# Designing an antibody Fv against a hydrocarbon binding protein

The target is the hydrocarbon binding protein from Methanobacteriaceae.

Target sequence: MSEEEVQQITAAFLSETKDPVNIILTSVLMGFTNSLWRVSGEGSLGITRAFGEDLWNLIKVGSVMLGEEKDTSTPEKAMEFYAEYLGGYFSIADEIDFTVDNDTLKVQIKGCKLHHFTDYLEAKEVPRSVGCPMALSLIALMEDVTGEPFIMDSLESKDGNSEIVLKAL

Starting Fv, numbered sequentially along each chain: VH: EVQLLESGGGLVRPGGSLRLSCAASEFTYILDLMVWVRQAPGKGLEWVSAIDHKTGKTYYADSVKSRFTISRDNSKNTLYLQMNSLRAEDTAVYYCARFTRHRGKLSSLWGRGTLVTVSS VL: QSVLTQPPSVSAAPGQKVAVSCSGSSSFMKTYDISWYQQLPGTAPKLLIYDDNKRPSGIPDRFSGSKSGTSATLGITGLQTGDEADYYCGTVSFSKRRMVFGGGTRLTVL

Modelled complex:
Amino acid sequence: MSEEEVQQITAAFLSETKDPVNIILTSVLMGFTNSLWRVSGEGSLGITRAFGEDLWNLIKVGSVMLGEEKDTSTPEKAMEFYAEYLGGYFSIADEIDFTVDNDTLKVQIKGCKLHHFTDYLEAKEVPRSVGCPMALSLIALMEDVTGEPFIMDSLESKDGNSEIVLKAL
Amino acid sequence: EVQLLESGGGLVRPGGSLRLSCAASEFTYILDLMVWVRQAPGKGLEWVSAIDHKTGKTYYADSVKSRFTISRDNSKNTLYLQMNSLRAEDTAVYYCARFTRHRGKLSSLWGRGTLVTVSS
Amino acid sequence: QSVLTQPPSVSAAPGQKVAVSCSGSSSFMKTYDISWYQQLPGTAPKLLIYDDNKRPSGIPDRFSGSKSGTSATLGITGLQTGDEADYYCGTVSFSKRRMVFGGGTRLTVL
Repeated sequence: MSEEEVQQITAAFLSETKDPVNIILTSVLMGFTNSLWRVSGEGSLGITRAFGEDLWNLIKVGSVMLGEEKDTSTPEKAMEFYAEYLGGYFSIADEIDFTVDNDTLKVQIKGCKLHHFTDYLEAKEVPRSVGCPMALSLIALMEDVTGEPFIMDSLESKDGNSEIVLKAL
Repeated sequence: EVQLLESGGGLVRPGGSLRLSCAASEFTYILDLMVWVRQAPGKGLEWVSAIDHKTGKTYYADSVKSRFTISRDNSKNTLYLQMNSLRAEDTAVYYCARFTRHRGKLSSLWGRGTLVTVSS
Repeated sequence: QSVLTQPPSVSAAPGQKVAVSCSGSSSFMKTYDISWYQQLPGTAPKLLIYDDNKRPSGIPDRFSGSKSGTSATLGITGLQTGDEADYYCGTVSFSKRRMVFGGGTRLTVL
């Protein structure tokens, strides 16, 4: 929305991110997600839900290939795996905490390393439900393990800290 | 062979400070967590603090938050626990420990412990 | 109120078997894998069981673990006088970078 806000977020991203490969990969993700929303609007929702499914599958396959696989047969086990693999193995956040049952997932993320990407989407007025990889993959996780459809009930983010609430339909 | 060796315990008055050290070998695994665990005389085990080797981020039990600082000197492979504003309830044997998950297997290594006594 | 609750003591005769229980909320027990530690008198704890029922290398198979509902259980068969120790259940979380311990159970071999 605001050109000034987008410029500030882009400047913070470039100054705070030191790995050149991370800069270009995050920029690719920013550009693709924003252009998808700008061109397709609400029509992008089916595509980003498919992205979430593919991302969850890649997380599971990747864990097998790295020898880090765990039981994901229940919502509780799948969420502990997700938090340990993404939060522990890859350190994508300082902490991933959750409460879960068969019809509700609440996730609290502290110190998310993807915050520049999600801040950029917010400044461009892209709904977080369209572009947040954590939210999208968590929807797919819950649908995979429960067999029930899920929606994002809420997503709130500030300063790299997030709360995601998913509920069964 | 990996070994943990603690030092720095002793007697200190309330309000005082101590610095514990734990000599360790180099880490080679991604899921690797170094912790301090304490045990008050006649009591159970209580987790105190942890450090993530990859990021250097530190984590604390509520009972010690703001008073204790965990740190690591990577050049010396040494873990530290700086304990400030000590209280009588901090009296315990302090263990350093290392937990590693690799290829689905969990392993642990513990030091022998060092006694901290906080007393008038 | 401990997150994980253990009885303060158990006892059994040499050669017998014993079970040490560890209970927690349904949510906690469904979420986290339980580990067990042996602490012999005057020594540091040692990992006996992880992921509810797995033994680290070097732990004899007379030590076993299980979990059902809100309870986890450490089983010890063929009791020896050297098994007299404190036993703790707990968790290690690499996602939260913290541990939880039960209050401990003293095993006496009579």

All structures and binding outcomes here are computed predictions, and none comes from an experiment.

## Light-chain CDR3 and CDR1

Step 1. Light-chain Lys96 lies against the target's Asp97 and forms a salt bridge with it. What does K96Y do?

Prediction: The variant comes out far behind the starting design, which remains the parent sequence. No reliable bound arrangement emerges for it. Tyrosine cannot supply the positive charge that complements Asp97, so the lost salt bridge is a likely cause.

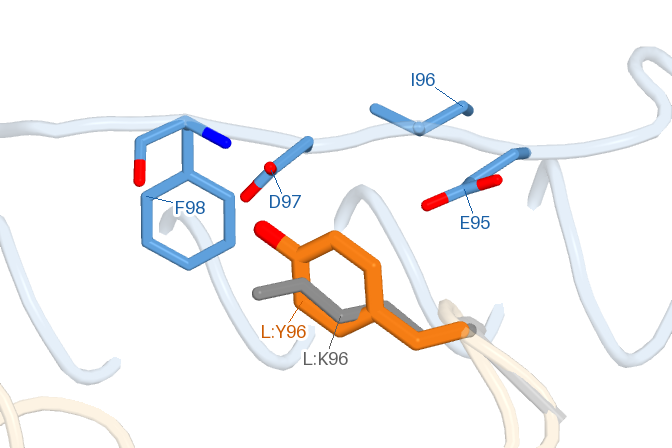
Light-chain K96Y overlaid on the parent's pose near target Glu95, Ile96, Asp97 and Phe98, with the old side chain gray, the new one orange and target residues blue. Dashes in these pictures mark polar contacts in a single prediction; a bond that most other predictions lack is treated as absent in the text.

Step 2. Light-chain Arg98 only grazes the target's Glu95. How does R98W fare?

Prediction: It underperforms severely in silico and is dropped. The complex cannot be modelled with confidence. Even with little direct contact, arginine's charge may suit this acidic strand, or tryptophan may be too bulky for the loop.

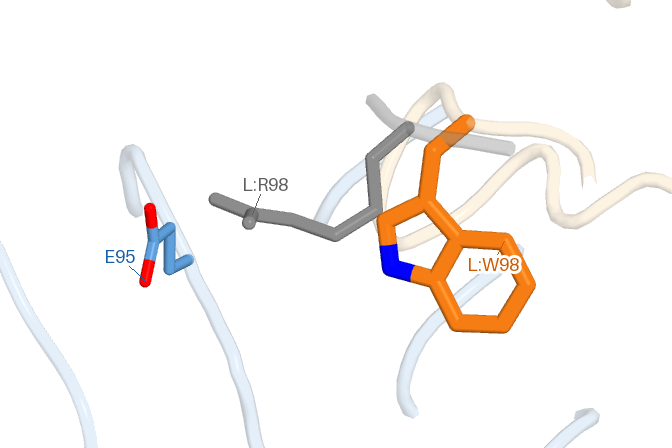
Light-chain R98W beside target Glu95.

Step 3. Light-chain Phe94 rests against the target's Glu84. What follows from F94D?

Prediction: The mutation is expected to reduce affinity sharply, so phenylalanine stays. The variant's placement on the target is uncertain. Aspartate removes the aromatic ring and would put a negative charge near Glu84, and either change could be responsible.

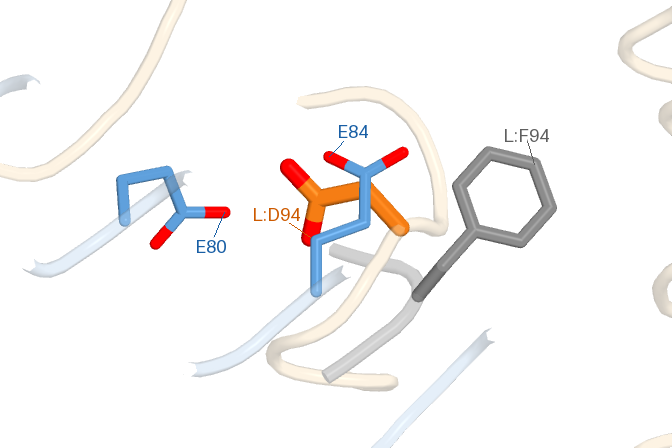
Light-chain F94D superimposed on the parent's pose, with target Glu80 and Glu84.

Step 4. Light-chain Tyr32 sits against the target's Glu80. What is the effect of Y32K?

Prediction: It outperforms the parent sequence in silico and is carried forward. Lysine keeps the contact with Glu80 and adds a salt bridge, the probable source of the gain. Nearby, light-chain Thr31 now meets Glu80, while light-chain Ser93 and the Phe94 backbone hydrogen-bond to target Glu84. In exchange, Glu84 loses its packing with light-chain Phe94 and heavy-chain Leu31, and its salt bridge with heavy-chain Arg101.

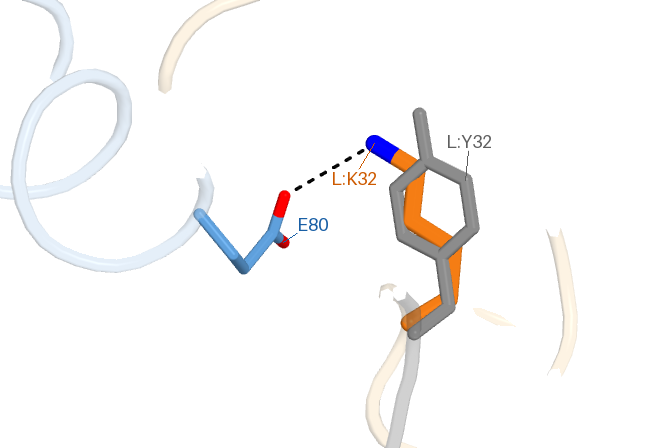
Light-chain Y32K beside target Glu80.

## The heavy-chain loops

Step 5. Heavy-chain Arg103, in CDR3, brushes Gly67 and Glu68 in a target loop. What does R103G do?

Prediction: The variant comes out about level with the parent sequence, which is retained. Glycine makes the same faint contacts, suggesting that the arginine side chain contributes little.

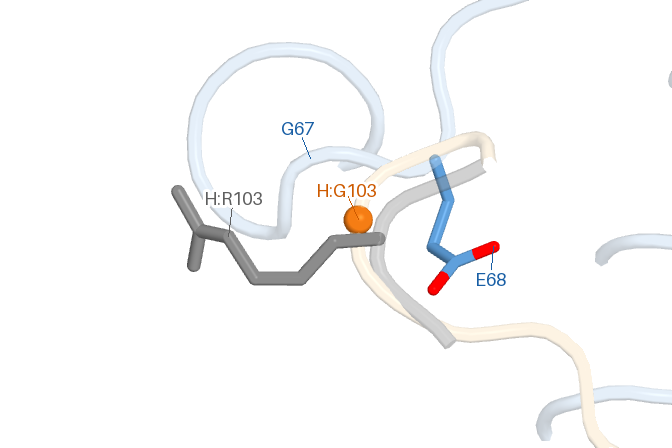
Heavy-chain R103G near target Gly67 and Glu68.

Step 6. What about R103N, at the same heavy-chain arginine that skims target Gly67 and Glu68?

Prediction: Affinity is expected to stay much the same, and arginine again remains. Asparagine lightly touches those residues and target Leu66. Since long, polar and absent side chains perform alike, the position appears tolerant.

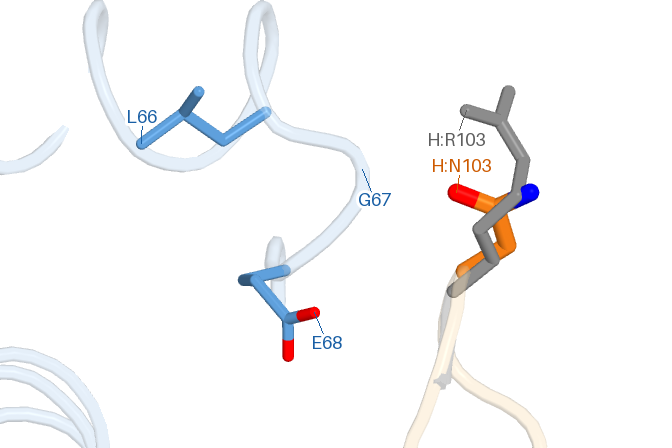
Heavy-chain R103N near target Leu66, Gly67 and Glu68.

Step 7. Heavy-chain Ile30, in CDR1, leans on the target's Tyr89. How does I30P compare?

Prediction: It comes out far ahead and becomes the parent sequence. Proline lies against Tyr89 just as isoleucine does, so the contacts alone do not explain the gain. Its ring restricts the backbone and may hold the loop in a shape suited to the target.

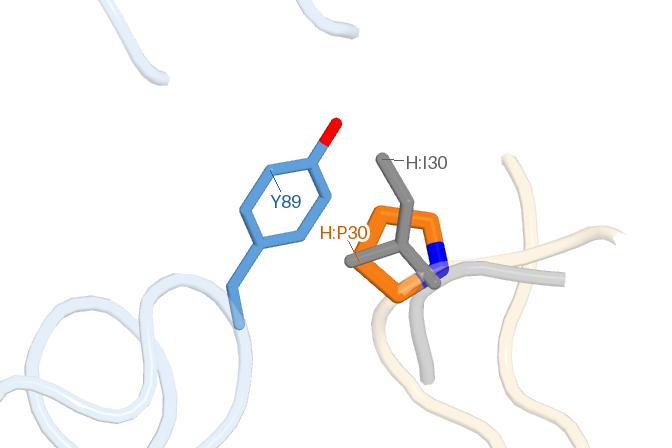
Heavy-chain I30P beside target Tyr89.

Step 8. Heavy-chain Lys57, in CDR2, lies along the target's Asp94 and forms a salt bridge with it. What happens with K57N?

Prediction: The variant underperforms in silico, and lysine is kept. Asparagine hydrogen-bonds to Asp94, but a neutral partner probably offers this carboxylate less than a charged one does. Elsewhere, a backbone hydrogen bond forms between heavy-chain Gly104 and target Gly67, while another is lost between light-chain Ser95 and target Ile96.

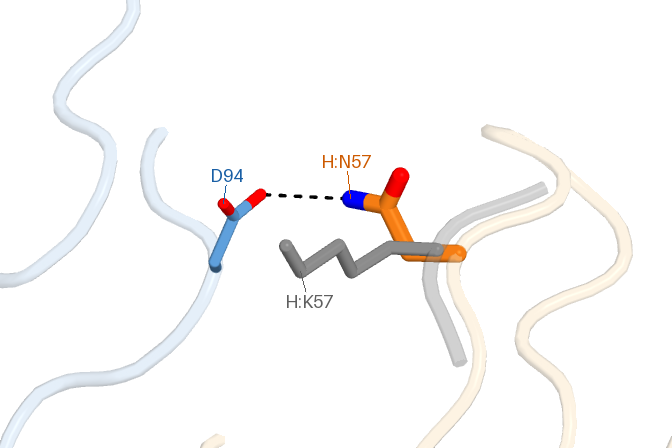
Heavy-chain K57N beside target Asp94.

## The target's helical surface

Step 9. Light-chain Phe94 now hydrogen-bonds to the target's Glu84 through its backbone. What does F94Y bring?

Prediction: The mutation is expected to enhance affinity and joins the parent sequence. Tyrosine makes the same backbone bond, and no new contact accounts for the improvement. It preserves the ring while adding a hydroxyl, which may be more comfortable in these polar surroundings.

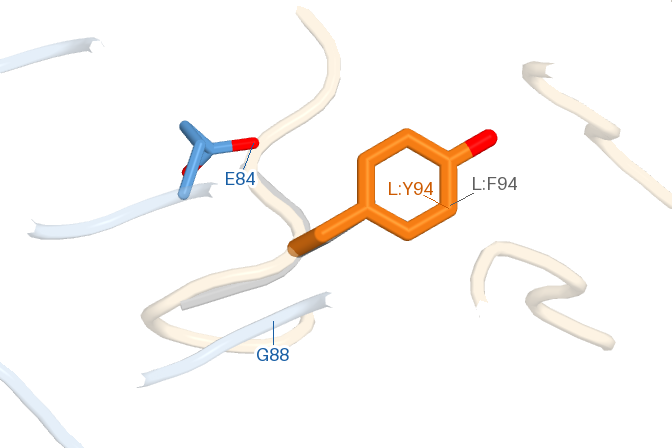
Light-chain F94Y with target Glu84 and Gly88.

Step 10. Light-chain Lys30, in CDR1, rests on the target's Glu76. How does K30I turn out?

Prediction: It comes out behind the parent sequence and is set aside. Isoleucine still touches Glu76, so the contacts give no clear reason. A flexible, positive side chain plausibly suits this acidic neighbour better than a branched hydrocarbon, even without a salt bridge.

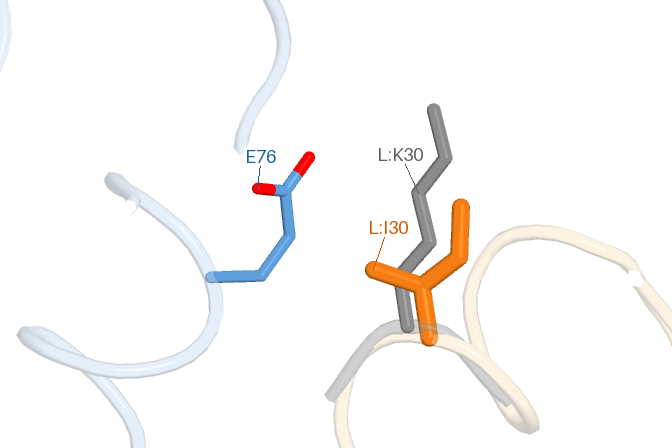
Light-chain K30I beside target Glu76.

Step 11. Light-chain Tyr94 uses its backbone to hydrogen-bond with target Glu84. What is the result of Y94S?

Prediction: The variant underperforms by a wide margin in silico, so tyrosine stays. It has no dependable binding pose, although serine could in principle make the same backbone bond. Together with F94D, this suggests that the position needs an aromatic ring, perhaps to support the shape of CDR3.

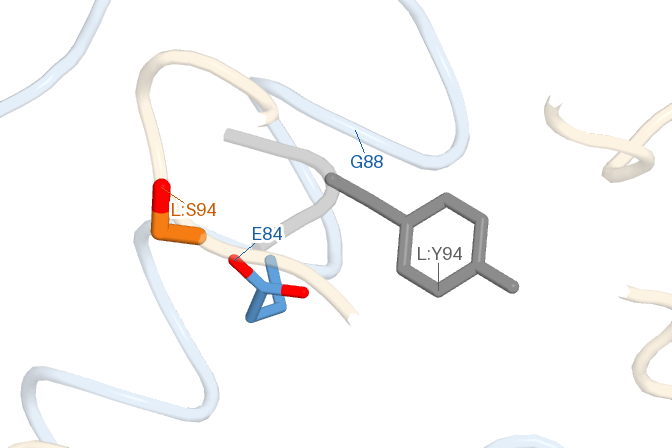
Light-chain Y94S overlaid on the parent's pose, with target Glu84 and Gly88.

Step 12. Heavy-chain Pro30 sits against the target's Tyr89. What does P30L do?

Prediction: It is expected to reduce affinity, and proline is retained. Leucine also reaches Tyr89. With both leucine and isoleucine making this contact yet trailing proline, backbone restraint seems a likelier advantage than hydrophobic bulk.

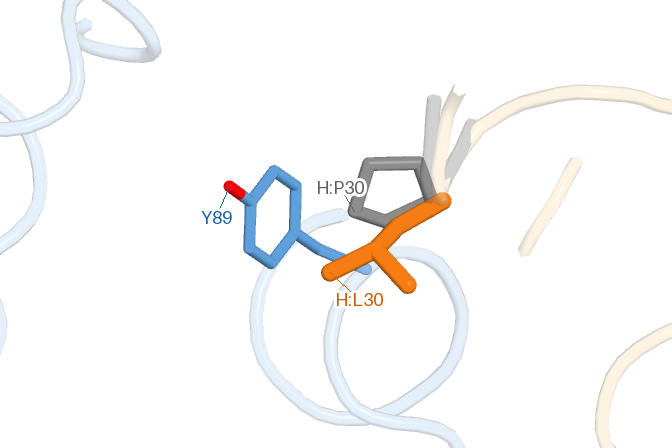
Heavy-chain P30L beside target Tyr89.

Step 13. Light-chain Thr31 touches both Glu80 on the target's helical surface and Phe98 on its strand. How does T31W fare?

Prediction: The variant comes out far behind and is discarded. It cannot be placed confidently on the target. Tryptophan is probably too large for the space where helix and strand meet.

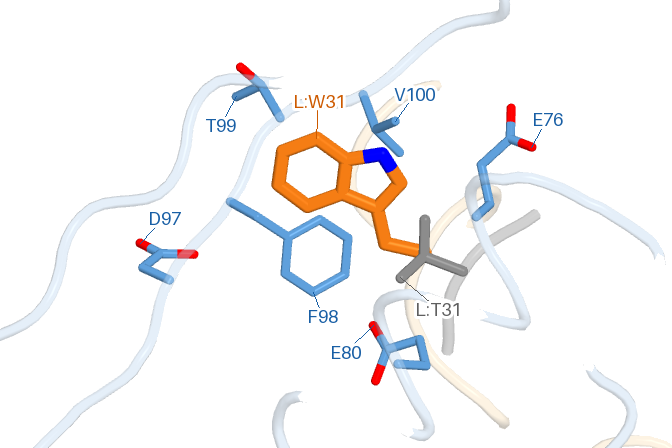
Light-chain T31W among target Glu76, Glu80, Asp97, Phe98, Thr99 and Val100.

## The target's strand and loops

Step 14. Heavy-chain Tyr59, in CDR2, hydrogen-bonds to the backbone of target Asp94 and lies across Asp94 and Glu95. What follows from Y59P?

Prediction: The mutation is expected to reduce affinity greatly and is not adopted. Proline makes no lasting contact with the target. Among other shifts, heavy-chain Asp52 and Lys54 lose their hydrogen bonds to target Ser91, while light-chain Asp52 gains a salt bridge with target Lys77. Losing tyrosine's ring and hydroxyl is probably costly, and proline may also distort the local backbone.

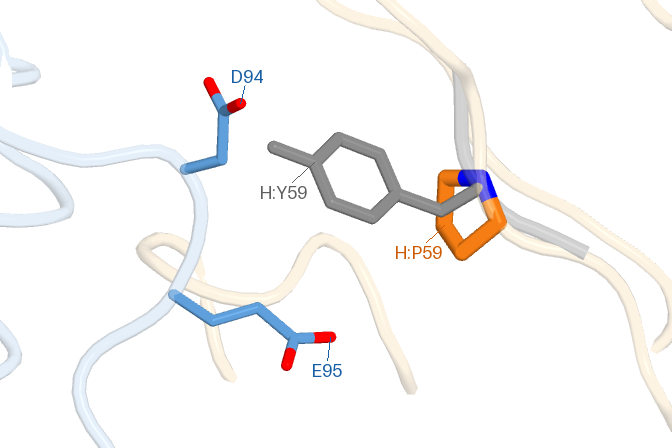
Heavy-chain Y59P with target Asp94 and Glu95.

Step 15. Light-chain Thr31 still contacts target Glu80 and Phe98. What happens with T31V?

Prediction: It performs about as well as the parent sequence in silico, and threonine stays. Valine keeps these contacts and also reaches target Glu76. Target Lys77 loses its salt bridge with light-chain Asp33 but is no longer close to the like-charged light-chain Lys67, changes that may offset each other. Valine resembles threonine in shape, so size seems to matter more here than the hydroxyl.

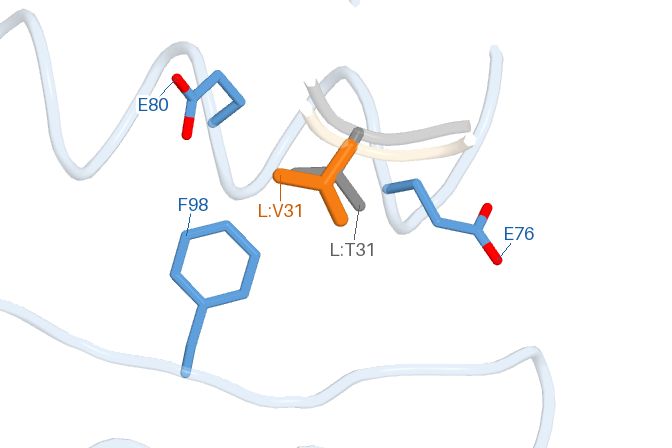
Light-chain T31V with target Glu76, Glu80 and Phe98.

Step 16. Heavy-chain Arg101, in CDR3, sits near the target's Lys70, another positive charge. What is the effect of R101P?

Prediction: The variant underperforms heavily in silico, leaving the parent sequence unchanged. Proline has no stable contact with the target. Light-chain Asp51 gains a salt bridge with Lys70, but heavy-chain Pro30 parts from target Tyr89, and heavy-chain Leu31 and Lys54 lose their contacts with target Gly88. Proline may reshape CDR3 and shift the heavy chain, outweighing any relief from repulsion.

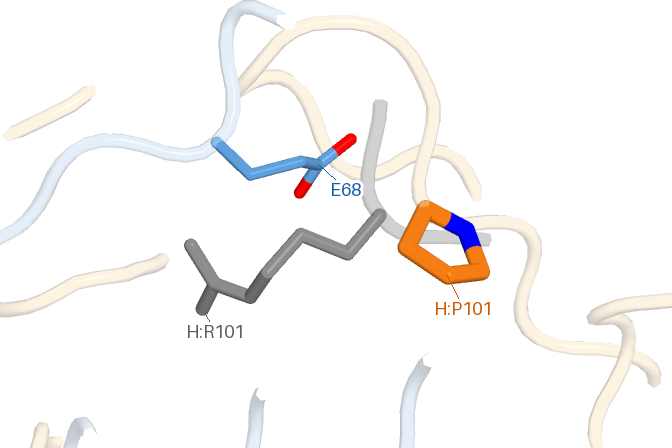
Heavy-chain R101P near target Glu68.

## The whole interface

The best design combines heavy-chain I30P with light-chain Y32K/F94Y. It comes out far ahead of the starting Fv in the prediction, and its interface is modelled with confidence.

Final sequence: VH: EVQLLESGGGLVRPGGSLRLSCAASEFTYPLDLMVWVRQAPGKGLEWVSAIDHKTGKTYYADSVKSRFTISRDNSKNTLYLQMNSLRAEDTAVYYCARFTRHRGKLSSLWGRGTLVTVSS VL: QSVLTQPPSVSAAPGQKVAVSCSGSSSFMKTKDISWYQQLPGTAPKLLIYDDNKRPSGIPDRFSGSKSGTSATLGITGLQTGDEADYYCGTVSYSKRRMVFGGGTRLTVL

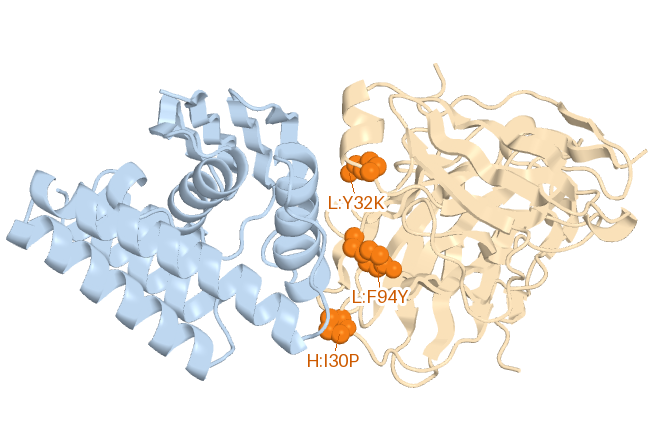
The final complex, with the target pale blue, the binder pale orange and the side chains that differ from the start as orange spheres.

What does this target want from a binder?

The predictions favor positive side chains facing its acidic surface. In the final model, light-chain Lys32, Lys96 and Arg98 pair with target Glu80, Asp97 and Glu95, respectively, and heavy-chain Lys57 pairs with target Asp94. Lysine is also preferred to isoleucine at light-chain position 30, beside target Glu76.

They favor particular shapes as well: proline at heavy-chain position 30 against target Tyr89, tyrosine at heavy-chain position 59 along the strand, and an aromatic ring, preferably tyrosine, at light-chain position 94. Light-chain position 31 suits a compact threonine or valine, whereas heavy-chain position 103 accepts arginine, glycine or asparagine.

The changes to avoid, by these predictions, are removing the positive partners of the target's acidic residues, putting a bulky residue at light-chain position 31, and giving up the ring at light-chain position 94. Proline depends on its setting: it is favored at heavy-chain position 30 but strongly disfavored at heavy-chain positions 59 and 101.